Designing a minibinder against Teredinibacter turnerae FtsQ/DivIB

The target, cell division protein FtsQ/DivIB: MLAFLGVLVFGINWSKGLHKIQTMVNRPVSSISVKGEFSHLTKDYLQQVVVKQMNGDFVDLDLRSMRAALEAEPWVQTANVRRIWPDRLEISIQEQKPIARWGREGFINAQGRLIDVENNSTLAGLPVFYGPRSKSNEIAQTYLATAEILSTSGFGLMGIQVDETLSWRIYLTDNVEIIIGQYDVLEKLNNFLLVYQNNLEEKKDQLARVDMRYDHGMAVSWKPKPDVPQLQASR

The starting 70-residue minibinder: MKKKKKKKLAVLKFQIPGGESVIFFFFLEDEDDKGDRLKKFLKEFLKLWKKEFKKNKDKTKIDEFKIIDL

Co-folded model of the target and the binder:
């Protein structure tokens, strides 16, 4: 008789304990915290991206799907989502850092990844790249190397163009164009600077174009002088 | 190490009718026969010059030729 009652009381207490554990585990999400430094994103927006992915109680959430949705955002470089028990999510975001504009729309980062947004005019101070999307990594790496080469020259880099034939052009400050061609971009830029620093520096403001599509040389062209007629009537 | 080779430049100045000028710089290296590389440069230049400036080819003059140290 007493053993039967003991088993019954134990079974009832076990059920209450299991229910209490289940209610502690099956909670709705109480808050979403966002970590990161943002120039283009807001914490509120990133929370909304995660909220749209939420399907169920805290323990049942698919954090990989939330991370994928965050990383699908153009301005997100990397995302991490983790549970903070018993009912909180933490989002950690590394925002994209552009090095240049990409064509008329979007940007590119230092790793050559494109940031596909509709308007790049908000960062008009950045250089602009034009080229095939398949060459974005090579263009970014070449830009970083050319910026380093130019860092002590007095030229700023305004843009890079790679055309359909994979021919390179480099645009410097003061409307100077360097026509590289298909090969040896960095070597040719160094050769230009060597010639410039020893021969052209006094005429920097007149320099327009340097054509380096020659085997071992360059052709230098100058800006047009203003056409100011000086008509003098002689009698 | 101070054993850098002295590079020289062949400098050719051209005047195009209408006031535009073009300067060619061509790198000459010490180990090269200056005649051979210079001849190759002049052949390459004349080939491209005819292609780029053919409408004014008879009016274009070489104003200056010199070799300088870099």
């Amino acid at each position: 008789m007493l053993a039967f009652l003991g088993v019954l009381v134990f079974g009832i207490n076990w059920s209450k304990g299991l229910h209490k554990i289940q209610t502690m585990v099956n909670r709705p999400v109480s808050s979403i915290s966002v970590k990161g430094e943002f120039s283009h994103l807001t914490k509120d927006y990133l929370q909304q991206v995660v909220v749209k992915q939420m399907n169920g109680d805290f323990v049942d959430l698919d954090l990989r799907s939330m991370r994928a949705a965050l990383e699908a955002e153009p301005w997100v470089q990397t995302a991490n989502v983790r549970r903070i028990w018993p009912d909180r999510l933490e989002i950690s975001i590394q925002e994209q850092k552009p090095i240049a504009r990409w064509g008329r729309e979007g940007f590119i980062n230092a790793q050559g990844r494109l940031i596909d947004v509709e308007n790049n005019s908000t960062l008009a101070g950045l250089p602009v790249f034009y080229g095939p999307r398949s060459k974005s990594n090579e263009i970014a790496q070449t830009y970083l190397a050319t910026a380093e080469i130019l860092s002590t020259s007095g030229f700023g880099l305004m843009g890079i163009q790679v055309d359909e034939t994979l021919s390179w052009r480099i645009y410097l400050t003061d409307n100077v164009e360097i026509i590289i061609g298909q090969y040896d971009v960095l070597e040719k830029l160094n050769n230009f600077l060597l010639v410039y620093q020893n021969n052209l520096e006094e005429k920097k403001d007149q320099l327009a174009r340097v054509d380096m599509r020659y085997d071992h040389g360059m052709a230098v062209s100058w800006k047009p002088k203003p056409d100011v007629p000086q008509l003098q009537a002689s009698r | 190490m101070k054993k850098k080779k002295k590079k020289k430049l062949a400098v050719l100045k051209f005047q195009i009718p209408g006031g535009e000028s073009v300067i060619f710089f061509f790198f000459l290296e010490d180990e090269d026969d200056k005649g051979d590389r210079l001849k190759k440069f002049l052949k390459e230049f004349l080939k491209l010059w005819k292609k780029e400036f053919k409408k004014n080819k008879d009016k274009t003059k070489i104003d200056e030729f010199k070799i300088i140290d870099l």

The site comprises a target strand (G217 to W222), the loop before it (R213 to H216) and a helical surface including N191, L194, V195, N199 and L200. Throughout, residues numbered up to 70 are the binder's, and higher numbers are the target's.

The binder's second strand lies along the target strand, with backbone hydrogen bonds from I23 to V220, F25 to M218 and F27 to H216. F25 and F27 face the helical surface, while F24 points the other way, toward Y214 and A219. All structures and effects described here come from computational prediction, not measurement. Each mutant is compared with the parent sequence, meaning the best design so far.

1. E52Q with L70F is predicted to be damaging. E52, in the binder's helix, has no stable target contact, while the terminal L70 rests on L194. The mutant cannot be placed reliably on the target, so there are no new contacts to interpret, and both mutations are dropped.

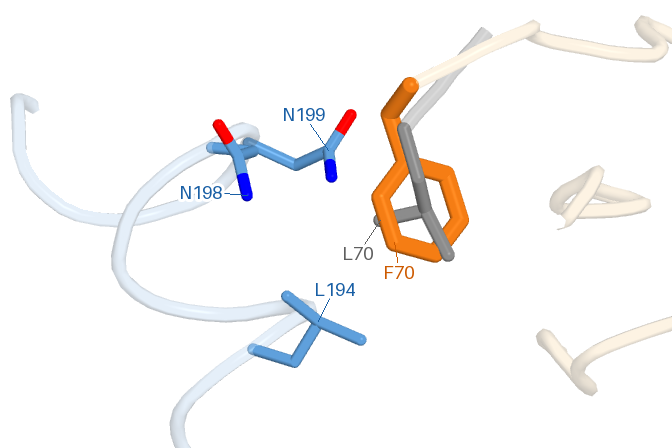
L70F near target L194, N198 and N199, overlaid on the parent's pose, with the old side chain gray, the new one orange and target residues blue. In every panel, a dashed line is a polar contact in that particular model; the description keeps to bonds found in a majority of the models.

2. With W49Y and E52L, computed binding goes up sharply. Neither helix position holds a target contact before or after. Elsewhere, F24 gains packing against G217, E44 meets D215, and K47 hydrogen-bonds to the R213 backbone. The pair may help the helix settle against the target loop, though their contributions cannot be separated. This becomes the parent sequence.

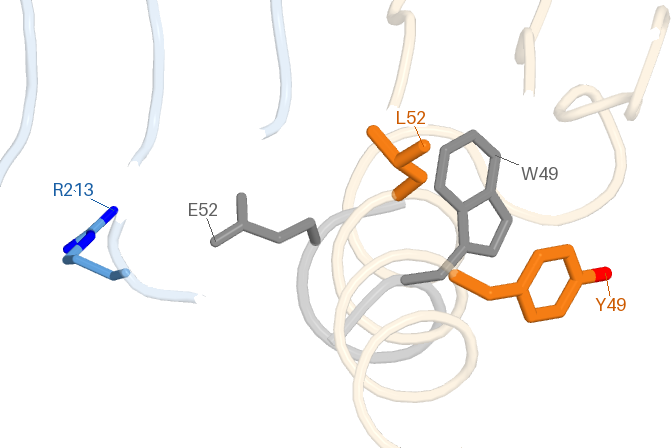
W49Y and E52L, with target R213.

3. F14I, E31D and K55E together are predicted to be helpful. None of these positions engages the target in either design. K40 picks up packing against D215 and E20 loses a salt bridge to R209, which does not clearly explain the gain. All three are carried forward.

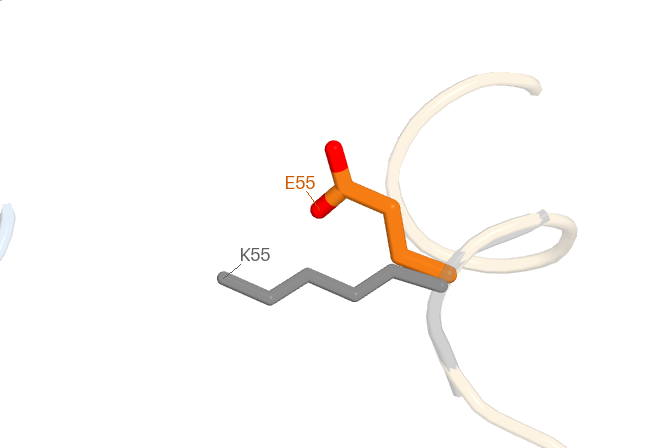
K55E, with no target residue close enough to draw.

4. I23P plus F27L sends computed binding down. P23 keeps the backbone bond to V220 and packs against V220 and W222. L27 keeps its bond to H216, but where phenylalanine covers N191, L194, V195 and M218, leucine reaches only N191. Lost hydrophobic coverage is a plausible cause, although proline may contribute. The parent sequence stays.

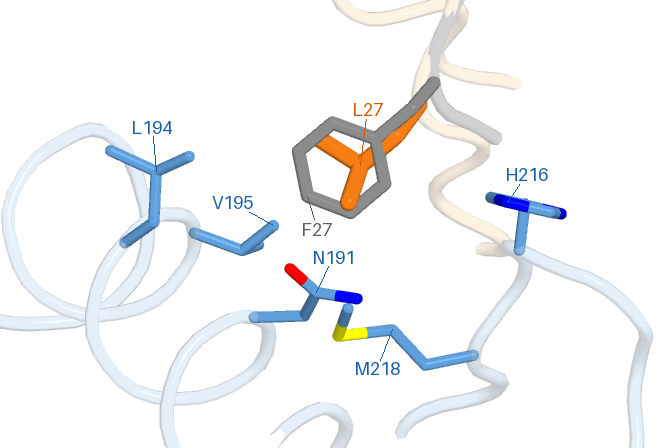
F27L among target N191, L194, V195, H216 and M218.

5. The pair F24M and R37Y is predicted to be harmful and is not kept. Y37 leans on H216 as the arginine does. The F24 ring spans Y214, G217, M218 and A219, whereas methionine retains only Y214, suggesting that a flexible chain fills this space less well than a flat ring. K40 also loses its packing and salt bridge with D215.

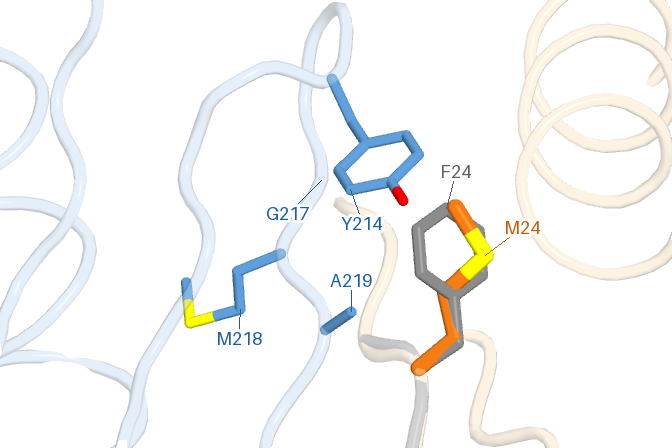
F24M beside target Y214, G217, M218 and A219.

6. Combining K4H, V11I and K51E makes computed binding go down steeply. Position 4 stays off the target, and I11 only grazes N199. K51 forms a salt bridge with D211 while lying near the like-charged R213; glutamate contacts neither. F24 also loses G217 and M218, and K47 its bond to R213, so the cost may reflect a wider loosening of the interface. None is retained.

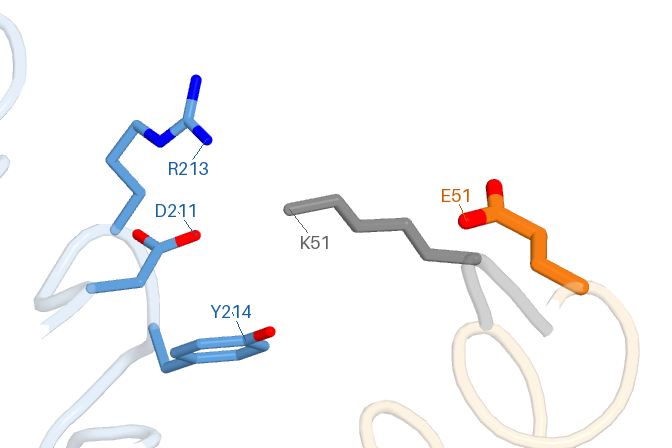
K51E with target D211, R213 and Y214.

7. I23F, F25T and K51Y are predicted to be very damaging. The pose changes: F23 takes over the place of F25 against V195, N199, L200, M218 and V220, T25 bonds to the H216 backbone, and Y51 lacks the D211 salt bridge. The strand has in effect slipped by two residues, perhaps because this largely hydrophobic pocket favors a ring over a small polar threonine. The parent sequence is unchanged.

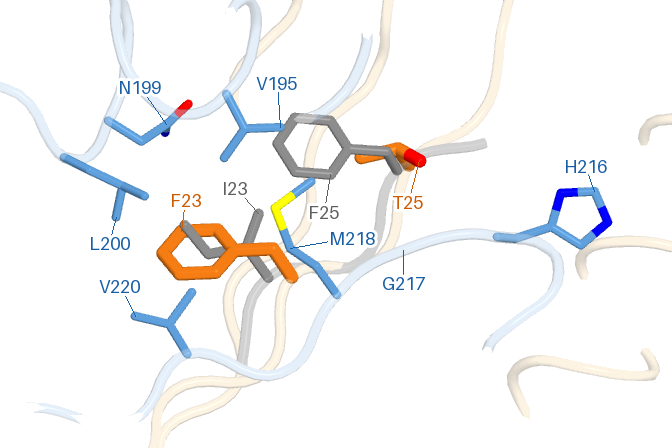
I23F and F25T, with the parent overlaid on the new pose, near target V195, N199, L200, H216, M218 and V220.

8. With V22T, F27L and E44K, computed binding goes down a long way, and no reliable pose emerges. In the parent sequence V22 only skims the target strand, F27 covers the helical surface, and E44 packs against Y214 and D215 and bonds to the D215 backbone. Either shrinking F27 or reversing the charge at 44 could matter. The set is discarded.

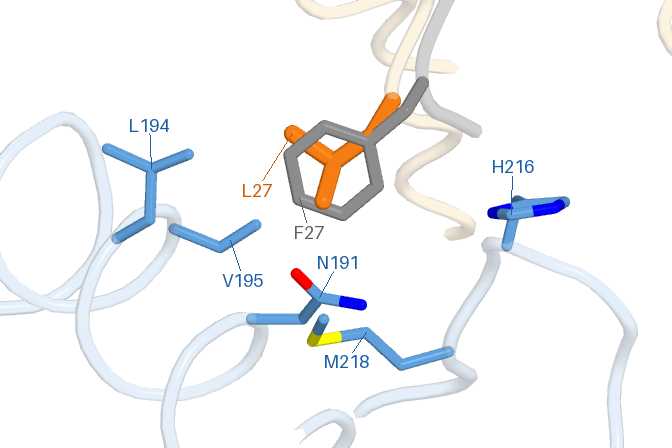
F27L with target N191, L194, V195, H216 and M218.

9. The mutant carrying E20N, F27W and K47N is predicted to be very harmful and is dropped. E20 is peripheral, but K47 bonds to the R213 backbone and lies against Y214. Asparagine may be too short for that, and tryptophan may fit the F27 site poorly. Without a dependable pose, both ideas remain guesses.

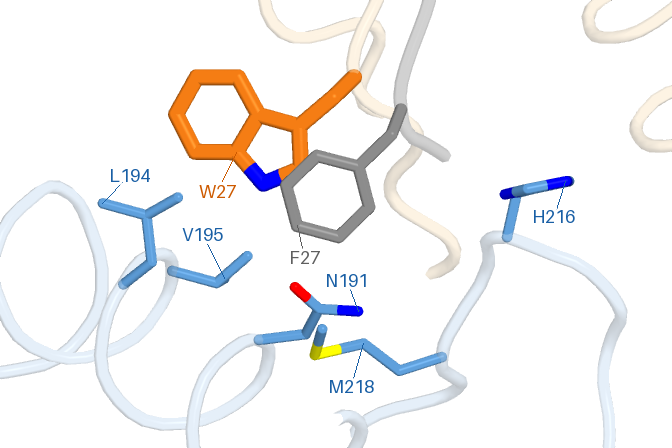
F27W overlaid on the parent's pose, with target N191, L194, V195, H216 and M218.

10. F53Y alone is predicted to be advantageous and joins the parent sequence. Neither ring makes a lasting target contact from this helix position, so the contacts do not explain why the hydroxyl helps. K51 loses both its D211 salt bridge and its proximity to R213, suggesting that the bridge is dispensable.

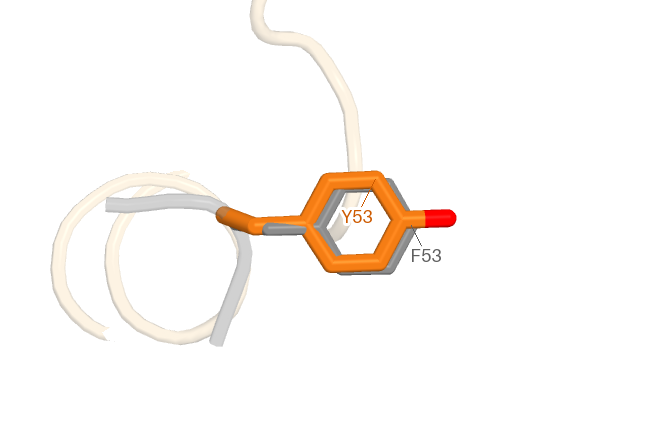
F53Y, with no target residue within drawing distance.

11. V22F, I23Y and L70S drive computed binding down sharply. The strand slips by two again: F22 takes the Y214 to A219 site of F24, Y23 enters the F25 pocket, and S21 inherits the V220 backbone bond. The new aromatic pair may mimic F24 and F25, encouraging a competing alignment. S70 still touches L194 but loses N198. The mutant is set aside.

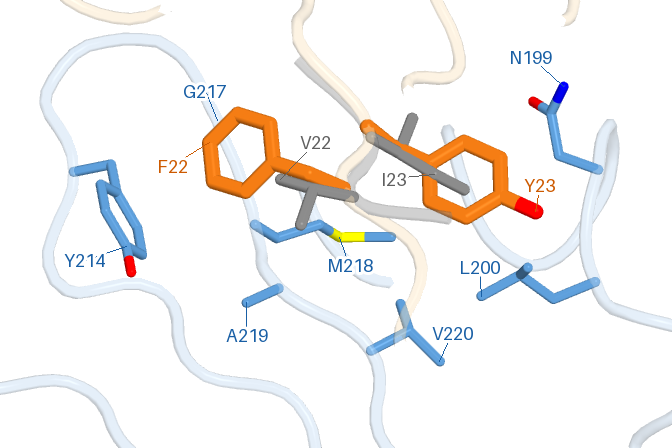
V22F and I23Y, with the parent overlaid on the new pose, near target N199, L200, Y214 and G217 to V220.

12. L9I with K47I is predicted to be harmful. On the binder's first strand, L9 packs against V195, which the β-branched isoleucine only brushes. I47 has no amine to bond with the R213 backbone and also loses Y214. Either loss could account for the result, and neither mutation is kept.

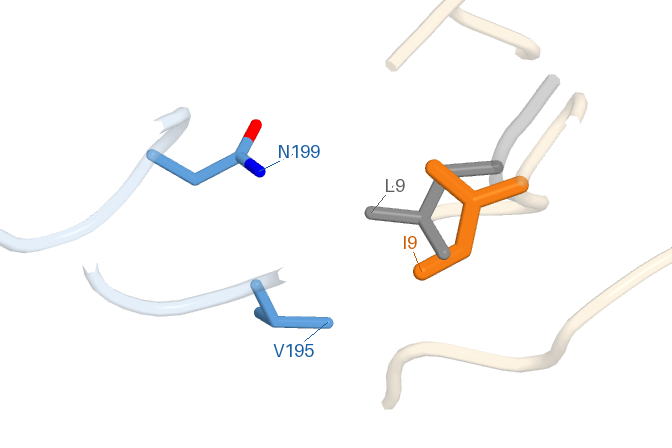
L9I near target V195 and N199.

13. When F24M and F27L are combined, computed binding goes down heavily. The pose shifts, leaving M24 just grazing H216 and G217 and L27 without a stable contact, while E20 and S21 let go of W222. Removing a ring from each face of the strand probably leaves too little packing to hold it in place. The parent sequence stands.

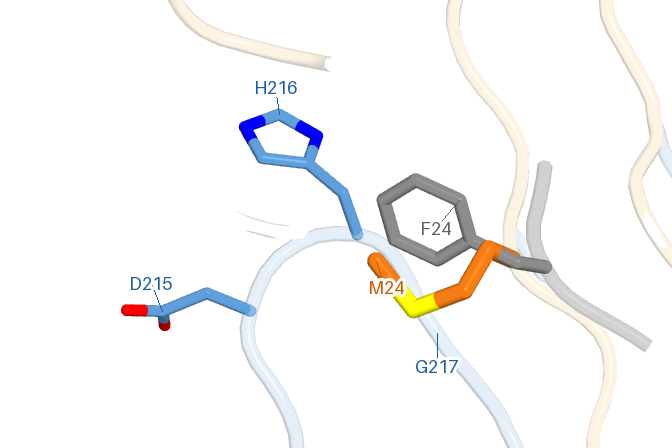
F24M, with the parent overlaid on the new pose, near target D215, H216 and G217.

14. S21I, I23P and F24M are predicted to be strongly damaging. The backbone bonds from position 21 to W222 and 23 to V220 survive, but M24 holds only Y214. In the helix, E44 loses D215 and K47 its bond to R213. Strand pairing alone appears insufficient, though no single mutation can be blamed, and all are dropped.

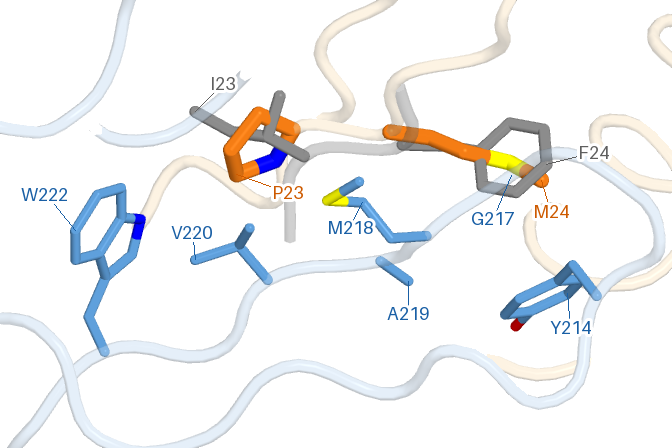
I23P and F24M with target Y214, G217 to V220 and W222.

15. For K40H with L70Y, computed binding goes down. The mostly neutral histidine replaces the D215 salt bridge with a hydrogen bond, and Y70 keeps L194 but loses N198. Either change may be responsible. K51 regains its D211 bridge, along with its closeness to R213, without rescuing the mutant.

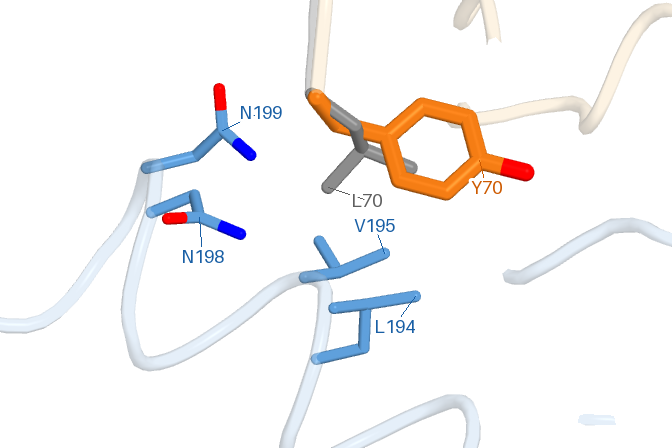
L70Y beside target L194, V195, N198 and N199.

The best design overall is mutant 10: MKKKKKKKLAVLKIQIPGGESVIFFFFLEDDDDKGDRLKKFLKEFLKLYKKLYKENKDKTKIDEFKIIDL

It carries F14I, E31D, W49Y, E52L, F53Y and K55E. Its interface is modelled with confidence, and its predicted binding is far better than that of the starting design.

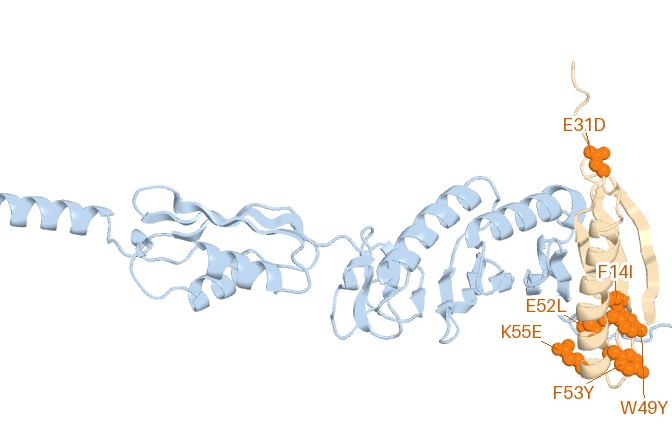
The final complex, with the target pale blue, the binder pale orange and side chains that differ from the start as orange spheres.

For this target, the predictions favor a binder strand that pairs with the backbone of H216, M218 and V220 and carries phenylalanines on both faces. F24 lies against Y214 and A219, F25 fills the pocket around V195, L200 and V220, and F27 covers N191, L194, V195 and M218. Leucines at 9 and 70 extend the packing on the helical surface. Along the target loop, the favored design uses long charged side chains, K40 and E44 at D215 and K47 at the R213 backbone, with L48 against Y214.

The predictions argue against replacing those three phenylalanines, adding aromatics at 22 and 23 that may shift the strand, or stripping the helix of its loop contacts, although this evidence comes from combined mutations. Every predicted gain comes from positions without stable target contacts, so the favored approach is to preserve the contacting side chains and vary the scaffold around them, particularly helix positions 49 to 55 other than K51.